# Mutating a minibinder against a Methanobacterium ABM domain protein

The target was an ABM domain-containing protein from Methanobacterium, possibly a single domain of it.

Target sequence: MEVITFVEGNVPISKIKEFESDYKNLKQNEKPEGMIASYLIQDADRKGRYIIETVWVSQEALDKMGNEQLEVVELFERSGIRPTIRAYNMVNNF

Starting binder: MTSEDKYWMQYYILKAVRDGGSLSEAEKAAILAGAEDWMRYLQEEYEELKATSDDPEEIESMRKRIDFLQELIDEVKRR

Predicted structure:
Amino acid sequence: MEVITFVEGNVPISKIKEFESDYKNLKQNEKPEGMIASYLIQDADRKGRYIIETVWVSQEALDKMGNEQLEVVELFERSGIRPTIRAYNMVNNF
Amino acid sequence: MTSEDKYWMQYYILKAVRDGGSLSEAEKAAILAGAEDWMRYLQEEYEELKATSDDPEEIESMRKRIDFLQELIDEVKRR
């Protein structure tokens, strides 16, 4: 069963450009084994609020996420914030 | 333990393994205490899954998750 993770944080206005650049640089690499997709999404009304959404092939793949999940959390931490992390099973998808 | 605490524990264990011997003894102890709590939670889920599931792949996947976490715990202890 596929799993989706959300890593969410409020990035200070002064750090937004750096944060977006860091994400782009991180995602220039090939996707790690077990990752289907990753998205950087922004709250339409609150420009500093970001979510990094990641889709994993399984819970086992997420458990073994290696450097990728570390680096995602570290992107937020470099901006001076500790993100929240949530995960969900994808019980149905089209 | 909350769902978020689980993923923070996972983050800290992986970070400890990646960073090698740069952690203080207090940091290692805190990480290991949390990881051992997480292991206890997974073992309980595994026993419940063995008793209630008729899907052998589901049971095996949980066992592999436990084995992987144990391997990480052991690696942190070696540091």
């Amino acid at each position: 069963m596929e799993v989706i993770t959300f890593v969410e944080g409020n990035v200070p206005i002064s750090k937004i450009k750096e944060f977006e650049s860091d994400y782009k640089n991180l995602k220039q690499n090939e996707k790690p084994e077990g990752m289907i997709a990753s998205y950087l999404i922004q709250d339409a009304d609150r420009k500093g609020r970001y979510i990094i959404e990641t889709v994993w092939v399984s819970q086992e793949a997420l458990d073994k996420m290696g450097n990728e999940q570390l680096e995602v959390v570290e992107l937020f931490e470099r901006s001076g914030i500790r993100p929240t992390i949530r995960a969900y099973n994808m019980v149905n998808n089209f | 333990m909350t769902s978020e605490d689980k993923y923070w524990m996972q983050y800290y264990i992986l970070k400890a393994v990646r960073d090698g011997g740069s952690l203080s003894e207090a940091e290692k102890a805190a990480i290991l205490a949390g990881a051992e709590d997480w292991m206890r939670y997974l073992q309980e889920e595994y026993e419940e899954l063995k008793a209630t599931s008729d899907d052998p792949e589901e049971i095996e996947s949980m066992r592999k998750r436990i084995d992987f976490l144990q391997e990480l715990i052991d690696e942190v202890k070696r540091r």

Every structure and outcome below reflects how a prediction model saw the interface, and none was measured in a laboratory.

## Candidate 1: Q10N and F68Y

Together, Q10N and F68Y improved predicted binding over the starting design and set the new baseline. In the binder's first helix, Gln10 had hydrogen-bonded to the target backbone at Leu62 and Asp63 and rested against Met65. The shorter Asn10 kept only the Asp63 bond. In the third helix, Tyr68 still leaned on target Lys64 but lost phenylalanine's contact with Asp63. Binder Tyr7 also moved toward target Gln69, away from Gln59 and Ala87. These contacts did not explain the gain, and neither mutation could be credited alone.

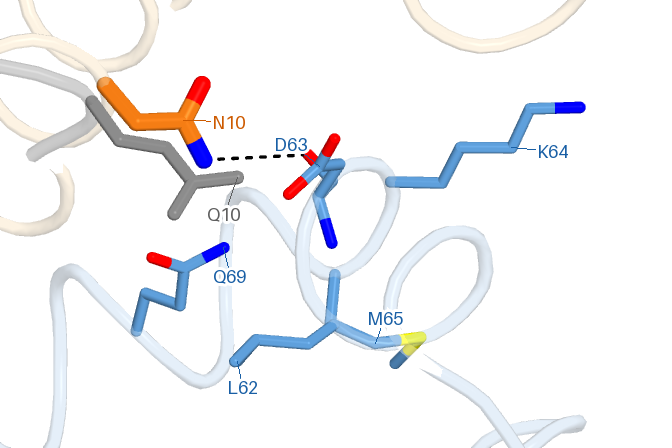
Q10N near target Leu62, Asp63 and Met65, with the old side chain in gray, the new one in orange and target residues in blue. These views use one predicted model apiece and draw its polar contacts as dashes; the discussion ignores those that don't recur across predictions.

## Candidate 2: K15R and Y68D

K15R with Y68D made a far poorer predicted binder, which the model could not place reliably. Binder Lys15 had formed a salt bridge with target Glu74, and Tyr68 had lain against target Lys64. Arginine preserved the charge, so the likelier cause was trading a ring for a small acid near target Asp63, although the pairing left this unproven.

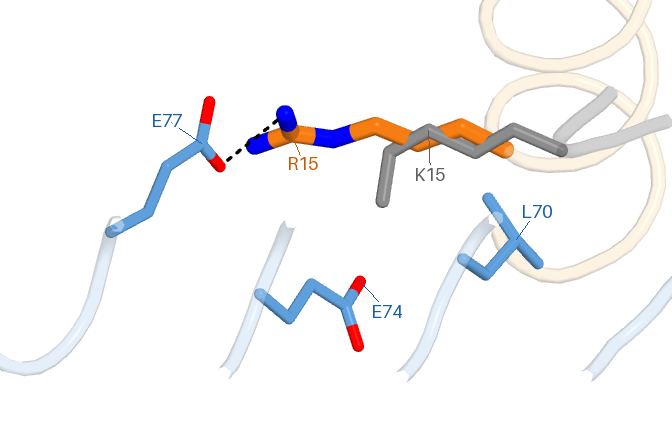
K15R beside target Leu70, Glu74 and Glu77.

## Candidate 3: N10I, L14F and A33E

Predicted binding was reduced by N10I, L14F and A33E, and the docking became uncertain. Isoleucine's side chain could not replace the hydrogen bond from binder Asn10 to the backbone of target Asp63. Phenylalanine may have crowded the spot where binder Leu14 met target Gly66. Ala33, in the second helix, had made no lasting target contact.

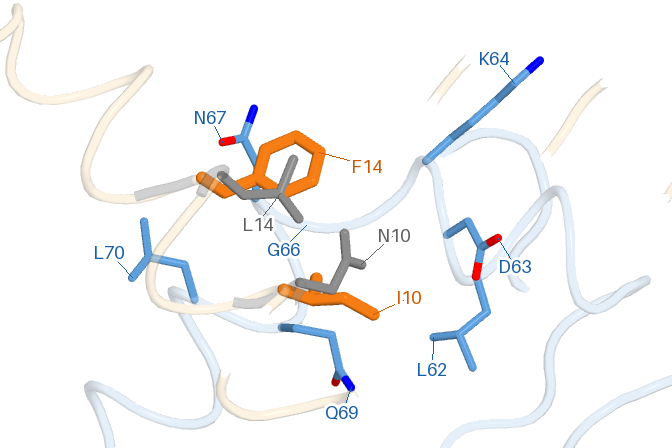
L14F and N10I near target Asp63, Gly66 and Leu70.

## Candidate 4: Y12D

With Y12D, predicted binding was essentially unchanged, and the baseline stayed. Binder Tyr12 had hydrogen-bonded to target Arg82, whereas aspartate found no regular partner. That bond therefore appeared dispensable.

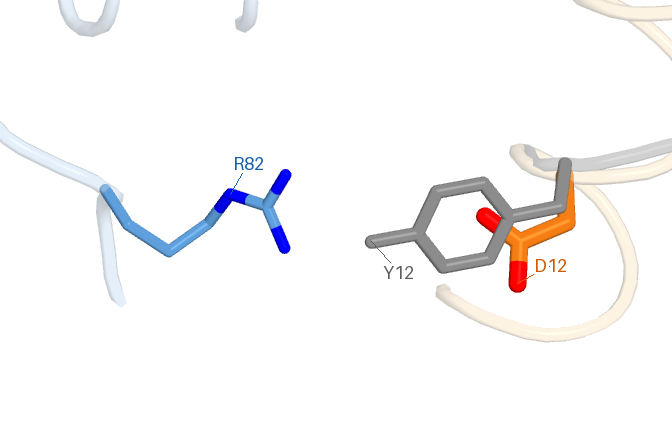
Y12D beside target Arg82.

## Candidate 5: Y11H

The modelled interface deteriorated with Y11H, leaving no dependable binding position. Binder Tyr11 had covered Leu70 and Val73, a hydrophobic patch on a target helix. Histidine's smaller, more polar ring probably covered it less well.

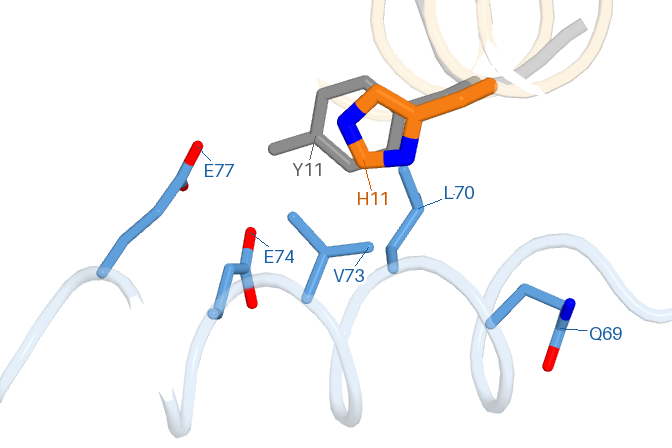
Y11H facing target Leu70, Val73 and Glu77.

## Candidate 6: Y68T

Y68T left the binder less likely to bind, by the model, and its placement was unresolved. Binder Tyr68 had rested on target Lys64, whose long hydrocarbon stem offers a surface for an aromatic ring. Threonine was probably too short to do the same.

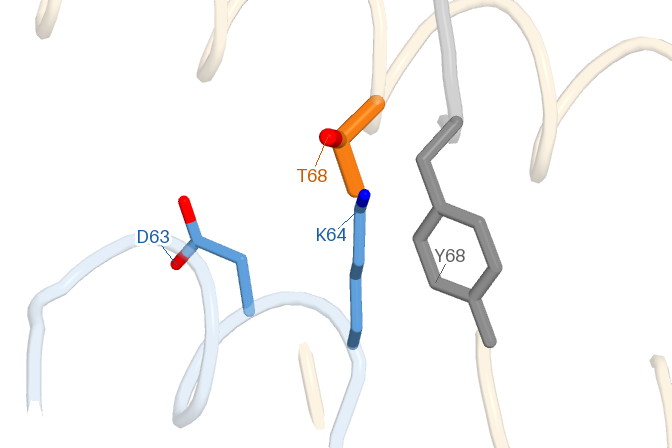
Y68T next to target Asp63 and Lys64.

## Candidate 7: E4Q, K15R and R65H

The combination of E4Q, K15R and R65H was computed to be unfavorable and gave no trustworthy arrangement. In the baseline, binder Glu4 had hydrogen-bonded to the backbone of target Ile85, and Lys15 had paired with Glu74. Binder Arg65 had lain along target Gln59, Glu60 and Asp63, forming a salt bridge with Asp63. Histidine, shorter and mostly neutral, seemed the most disruptive substitution, but it was not isolated.

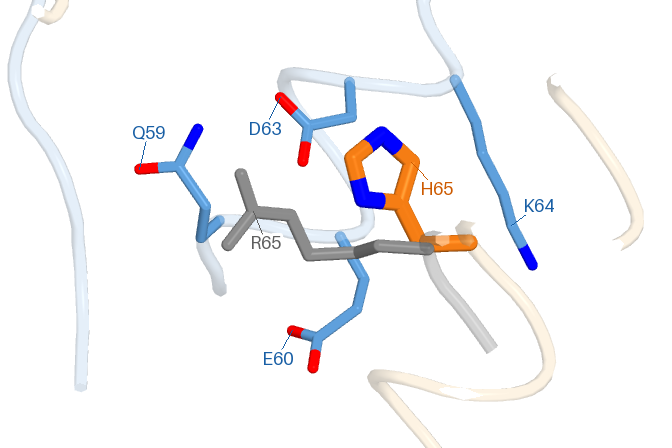
R65H near target Gln59, Glu60 and Asp63.

## Candidate 8: E4Q, Y7F and N10K

E4Q, Y7F and N10K reduced predicted binding. Binder Gln4 kept the backbone bond to target Ile85 but stopped packing against that residue. Phe7 touched target Gln69, Val73 and Ile85, just as tyrosine had. Lys10 lay against target Asp63 and bonded to the backbone of Leu62 instead. Small losses of fit may have added up, with no clear culprit.

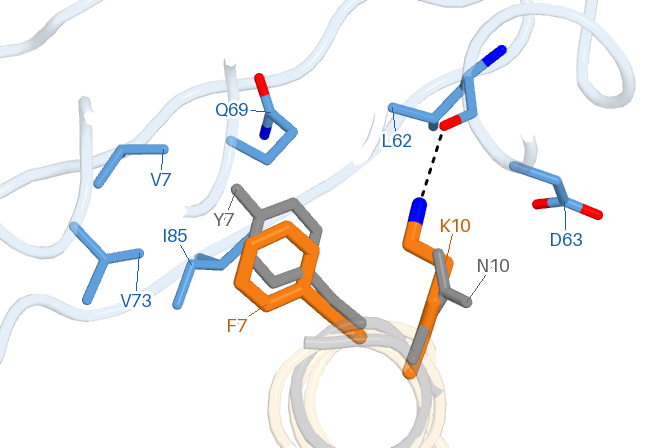
Y7F and N10K among target Leu62, Asp63, Gln69, Val73 and Ile85.

## Candidate 9: L14I and R65M

The modelled interface deteriorated sharply under L14I and R65M, and no convincing docking remained. Methionine offered much of binder Arg65's length but no charge for the salt bridge to target Asp63. Isoleucine, which branches close to the backbone, may also have fitted poorly where binder Leu14 had touched target Gly66.

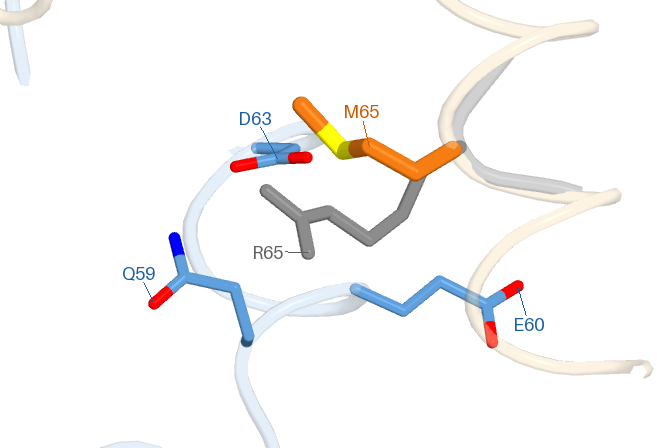
R65M, laid onto the earlier design's pose, beside target Gln59, Glu60 and Asp63.

## Candidate 10: Y7H and L14I

Y7H with L14I gave a poorer predicted binder whose position was in doubt. Binder Tyr7 had spanned target Gln69, Val73 and Ile85, a largely nonpolar site that histidine might fill less well. The reshaped side chain facing target Gly66 could equally have been responsible.

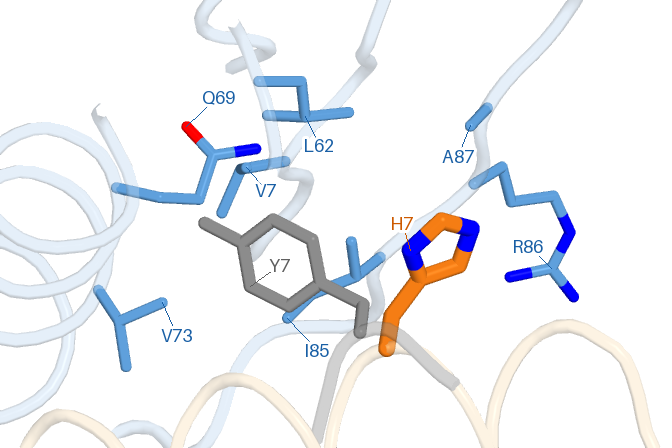
Y7H near target Gln69, Val73 and Ile85.

## Candidate 11: L14Q, E36N and K64R

L14Q, E36N and K64R improved predicted binding and were all carried into the baseline. Where binder Leu14 had simply touched target Gly66, Gln14 hydrogen-bonded to the backbone of Asp63 and Met65 and rested on Leu70. In the third helix, Arg64 added a salt bridge to lysine's earlier packing against target Glu60, and binder Ser61 gained a hydrogen bond to the same residue. Position 36 stayed clear of the target. Either set of new polar contacts could have produced the gain.

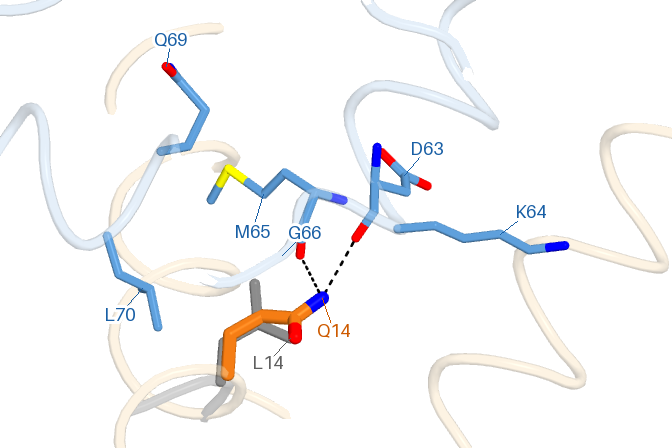
L14Q beside target Asp63, Met65, Gly66 and Leu70.

## Candidate 12: R65Q

On its own, R65Q made the design much less likely to bind, by the model, which no longer settled on a pose. Glutamine could donate hydrogen bonds but lacked the reach and charge behind binder Arg65's salt bridge to target Asp63. Together with the histidine and methionine variants, this suggested that the acidic patch called for a long, positive side chain.

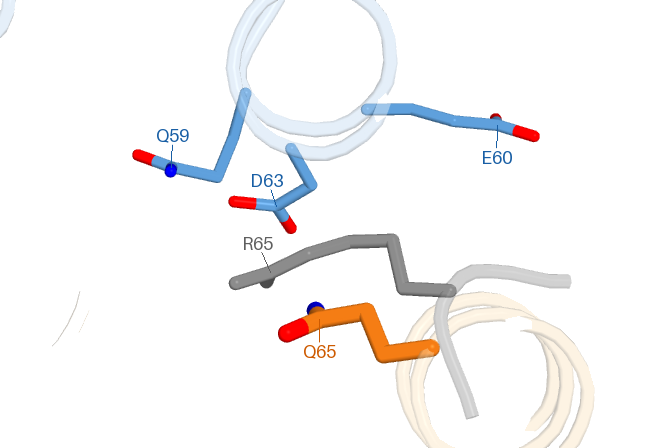
R65Q facing target Gln59, Glu60 and Asp63.

## Candidate 13: Q14S

Predicted binding was reduced with Q14S. Binder Ser14 bonded to the backbone of target Gly66 and touched Leu70, but gave up glutamine's bonds to Asp63 and Met65. Binder Tyr7 also lost contact with target Met65. New contacts from binder Tyr11 to target Glu77 and from Lys15 to Leu70 did not compensate, so glutamine's reach seemed to matter as well as its polarity.

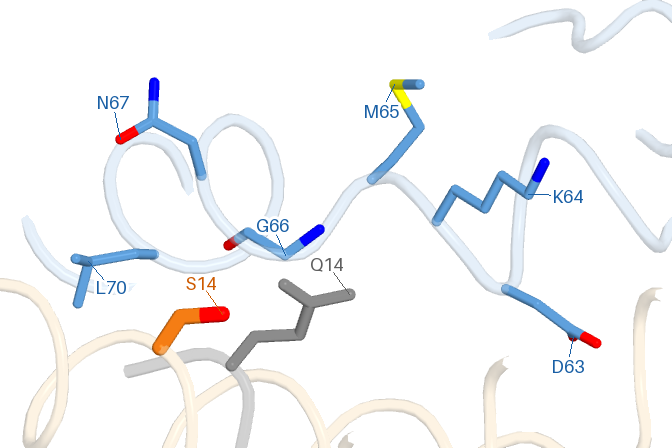
Q14S near target Asp63, Met65, Gly66 and Leu70.

## Candidate 14: I13L

I13L yielded a better predicted binder, which became the baseline. Neither side chain at this first-helix position had sustained contact with the target, though binder Asn10 newly packed against target Gln69. Leucine generally suits helices better than isoleucine does, so the benefit may have been indirect.

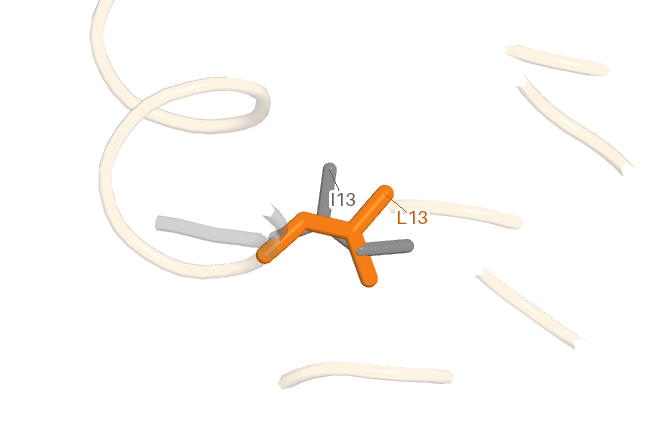
I13L, with no target residue close enough to be drawn.

## Candidate 15: E25A

E25A left predicted binding about the same and was not retained. Neither glutamate nor alanine engaged the target from this site in the binder's second helix, consistent with the charge mattering little.

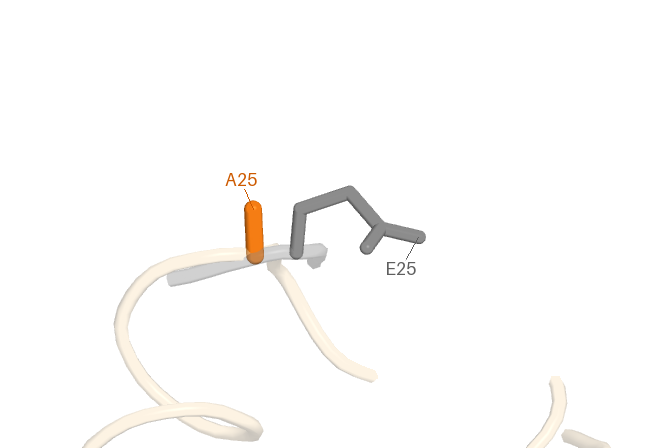
E25A, with no target residue near enough to show.

## Candidate 16: Y7R

Y7R was computed to be strongly unfavorable. Binder Tyr7 had packed against target Met65, Gln69 and Ile85, with a backbone hydrogen bond to Gln69. Arginine held only the Ile85 contact. Binder Asn10 also lost target Gln69, and Glu4 no longer packed on Ile85, although Gln14 gained a bond to the Asp63 backbone. A flexible, charged chain was apparently a poor substitute for a ring in this mostly hydrophobic site.

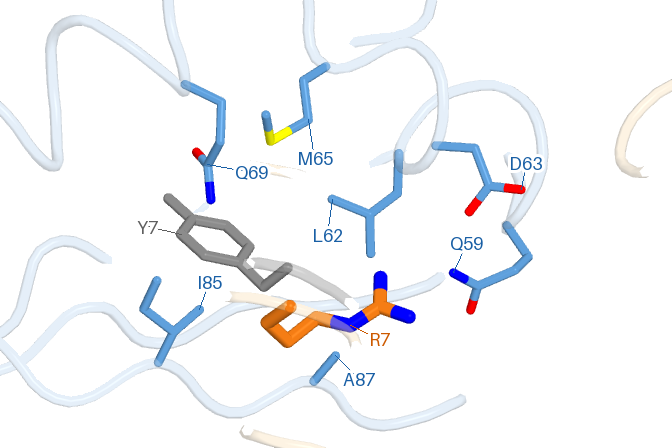
Y7R among target Met65, Gln69 and Ile85.

## Candidate 17: S3M, Y11T and R18E

Predicted binding was greatly reduced by S3M, Y11T and R18E. Binder Ser3 had only grazed target Ala87, and methionine made no consistent contact. Thr11 touched target Gly66 and Leu70 but lost tyrosine's hold on Gln69 and Val73. Binder Arg18 had lain on target Leu70 and formed a salt bridge with Glu74, whereas Glu18 hydrogen-bonded to Asn67 instead. Extra contacts from binder Gln14 came with losses at Glu4 and Tyr7. Both the missing ring and the reversed charge were plausible causes.

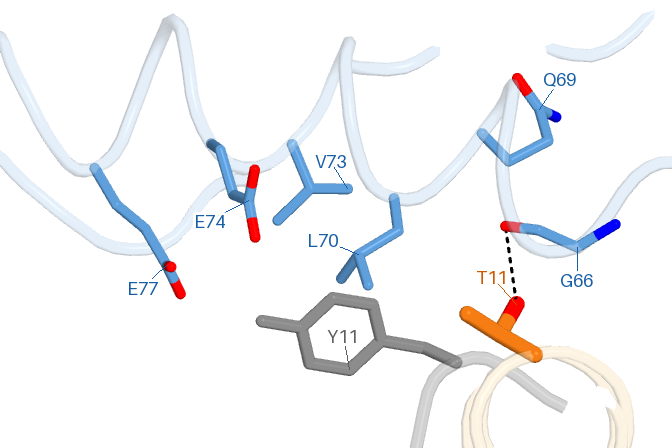
Y11T near target Gly66, Gln69, Leu70 and Val73.

## Candidate 18: R63K

After R63K, predicted binding was effectively unchanged, so the baseline stood. Unlike its third-helix neighbors Arg64 and Arg65, binder Arg63 had no steady partner on the target. Lysine kept the charge and likewise had none.

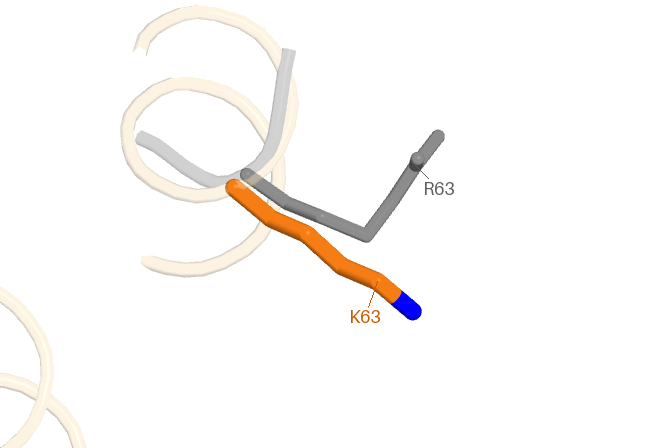
R63K, with no target residue within drawing range.

## Candidate 19: M9A

The modelled interface improved with M9A, and the mutation was kept. Neither residue at binder position 9 contacted the target consistently, but its neighbors shifted. Binder Tyr7 exchanged its packing and backbone bond with target Gln69 for a side-chain hydrogen bond. Asn10 lost its bond to Gln69 and gained packing on target Met65, while Gln14 gained a bond to the Asp63 backbone. Helix-favoring alanine may have let this segment settle differently, though the contacts gave no direct explanation.

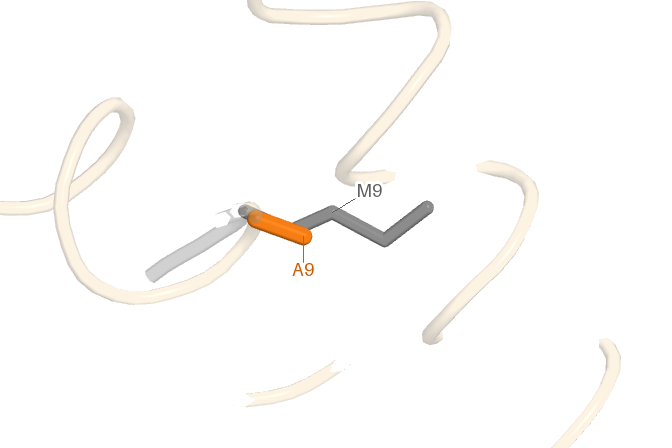
M9A, with no target residue close enough to appear.

## The resulting design

The best design carried M9A, Q10N, I13L, L14Q, E36N, K64R and F68Y. It was a far better predicted binder than the start, and its interface was modelled with confidence.

Final binder: MTSEDKYWANYYLQKAVRDGGSLSEAEKAAILAGANDWMRYLQEEYEELKATSDDPEEIESMRRRIDYLQELIDEVKRR

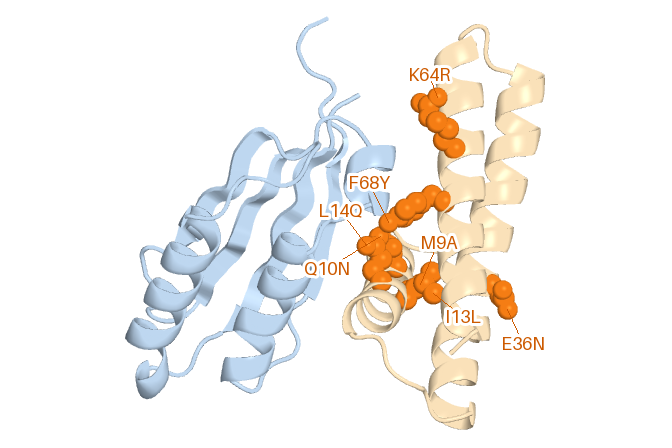
The final complex, with the target in pale blue, the binder in pale orange and side chains that differ from the start as orange spheres.

## What this target wants from a binder

The predictions favored large aromatic residues on the binder's first helix, with Tyr7 against target Met65, Val73 and Ile85, and Tyr11 over Leu70 and Val73. Binder Trp8 also covered target Val73, Arg82, Pro83 and Ile85, but was never varied. Beside these rings, the favored design used the amides of Asn10 and Gln14 to bond to the target backbone around Asp63, while Glu4 bonded to the backbone of Ile85.

The target's acidic residues were met by positive side chains. Binder Arg65, paired with target Asp63, had the clearest support. Arg64 opposite Glu60, and Lys15 and Arg18 opposite Glu74, fitted the same pattern but were never tested alone. An aromatic ring at binder position 68 was preferred against target Lys64, and Leu13 and Ala9 helped without steady target contact.

The predictions argued against removing the charge at binder position 65, shortening Gln14, or putting smaller polar or charged residues in place of the rings at 7, 11 and 68. Positions 12, 25 and 63 tolerated the substitutions tried.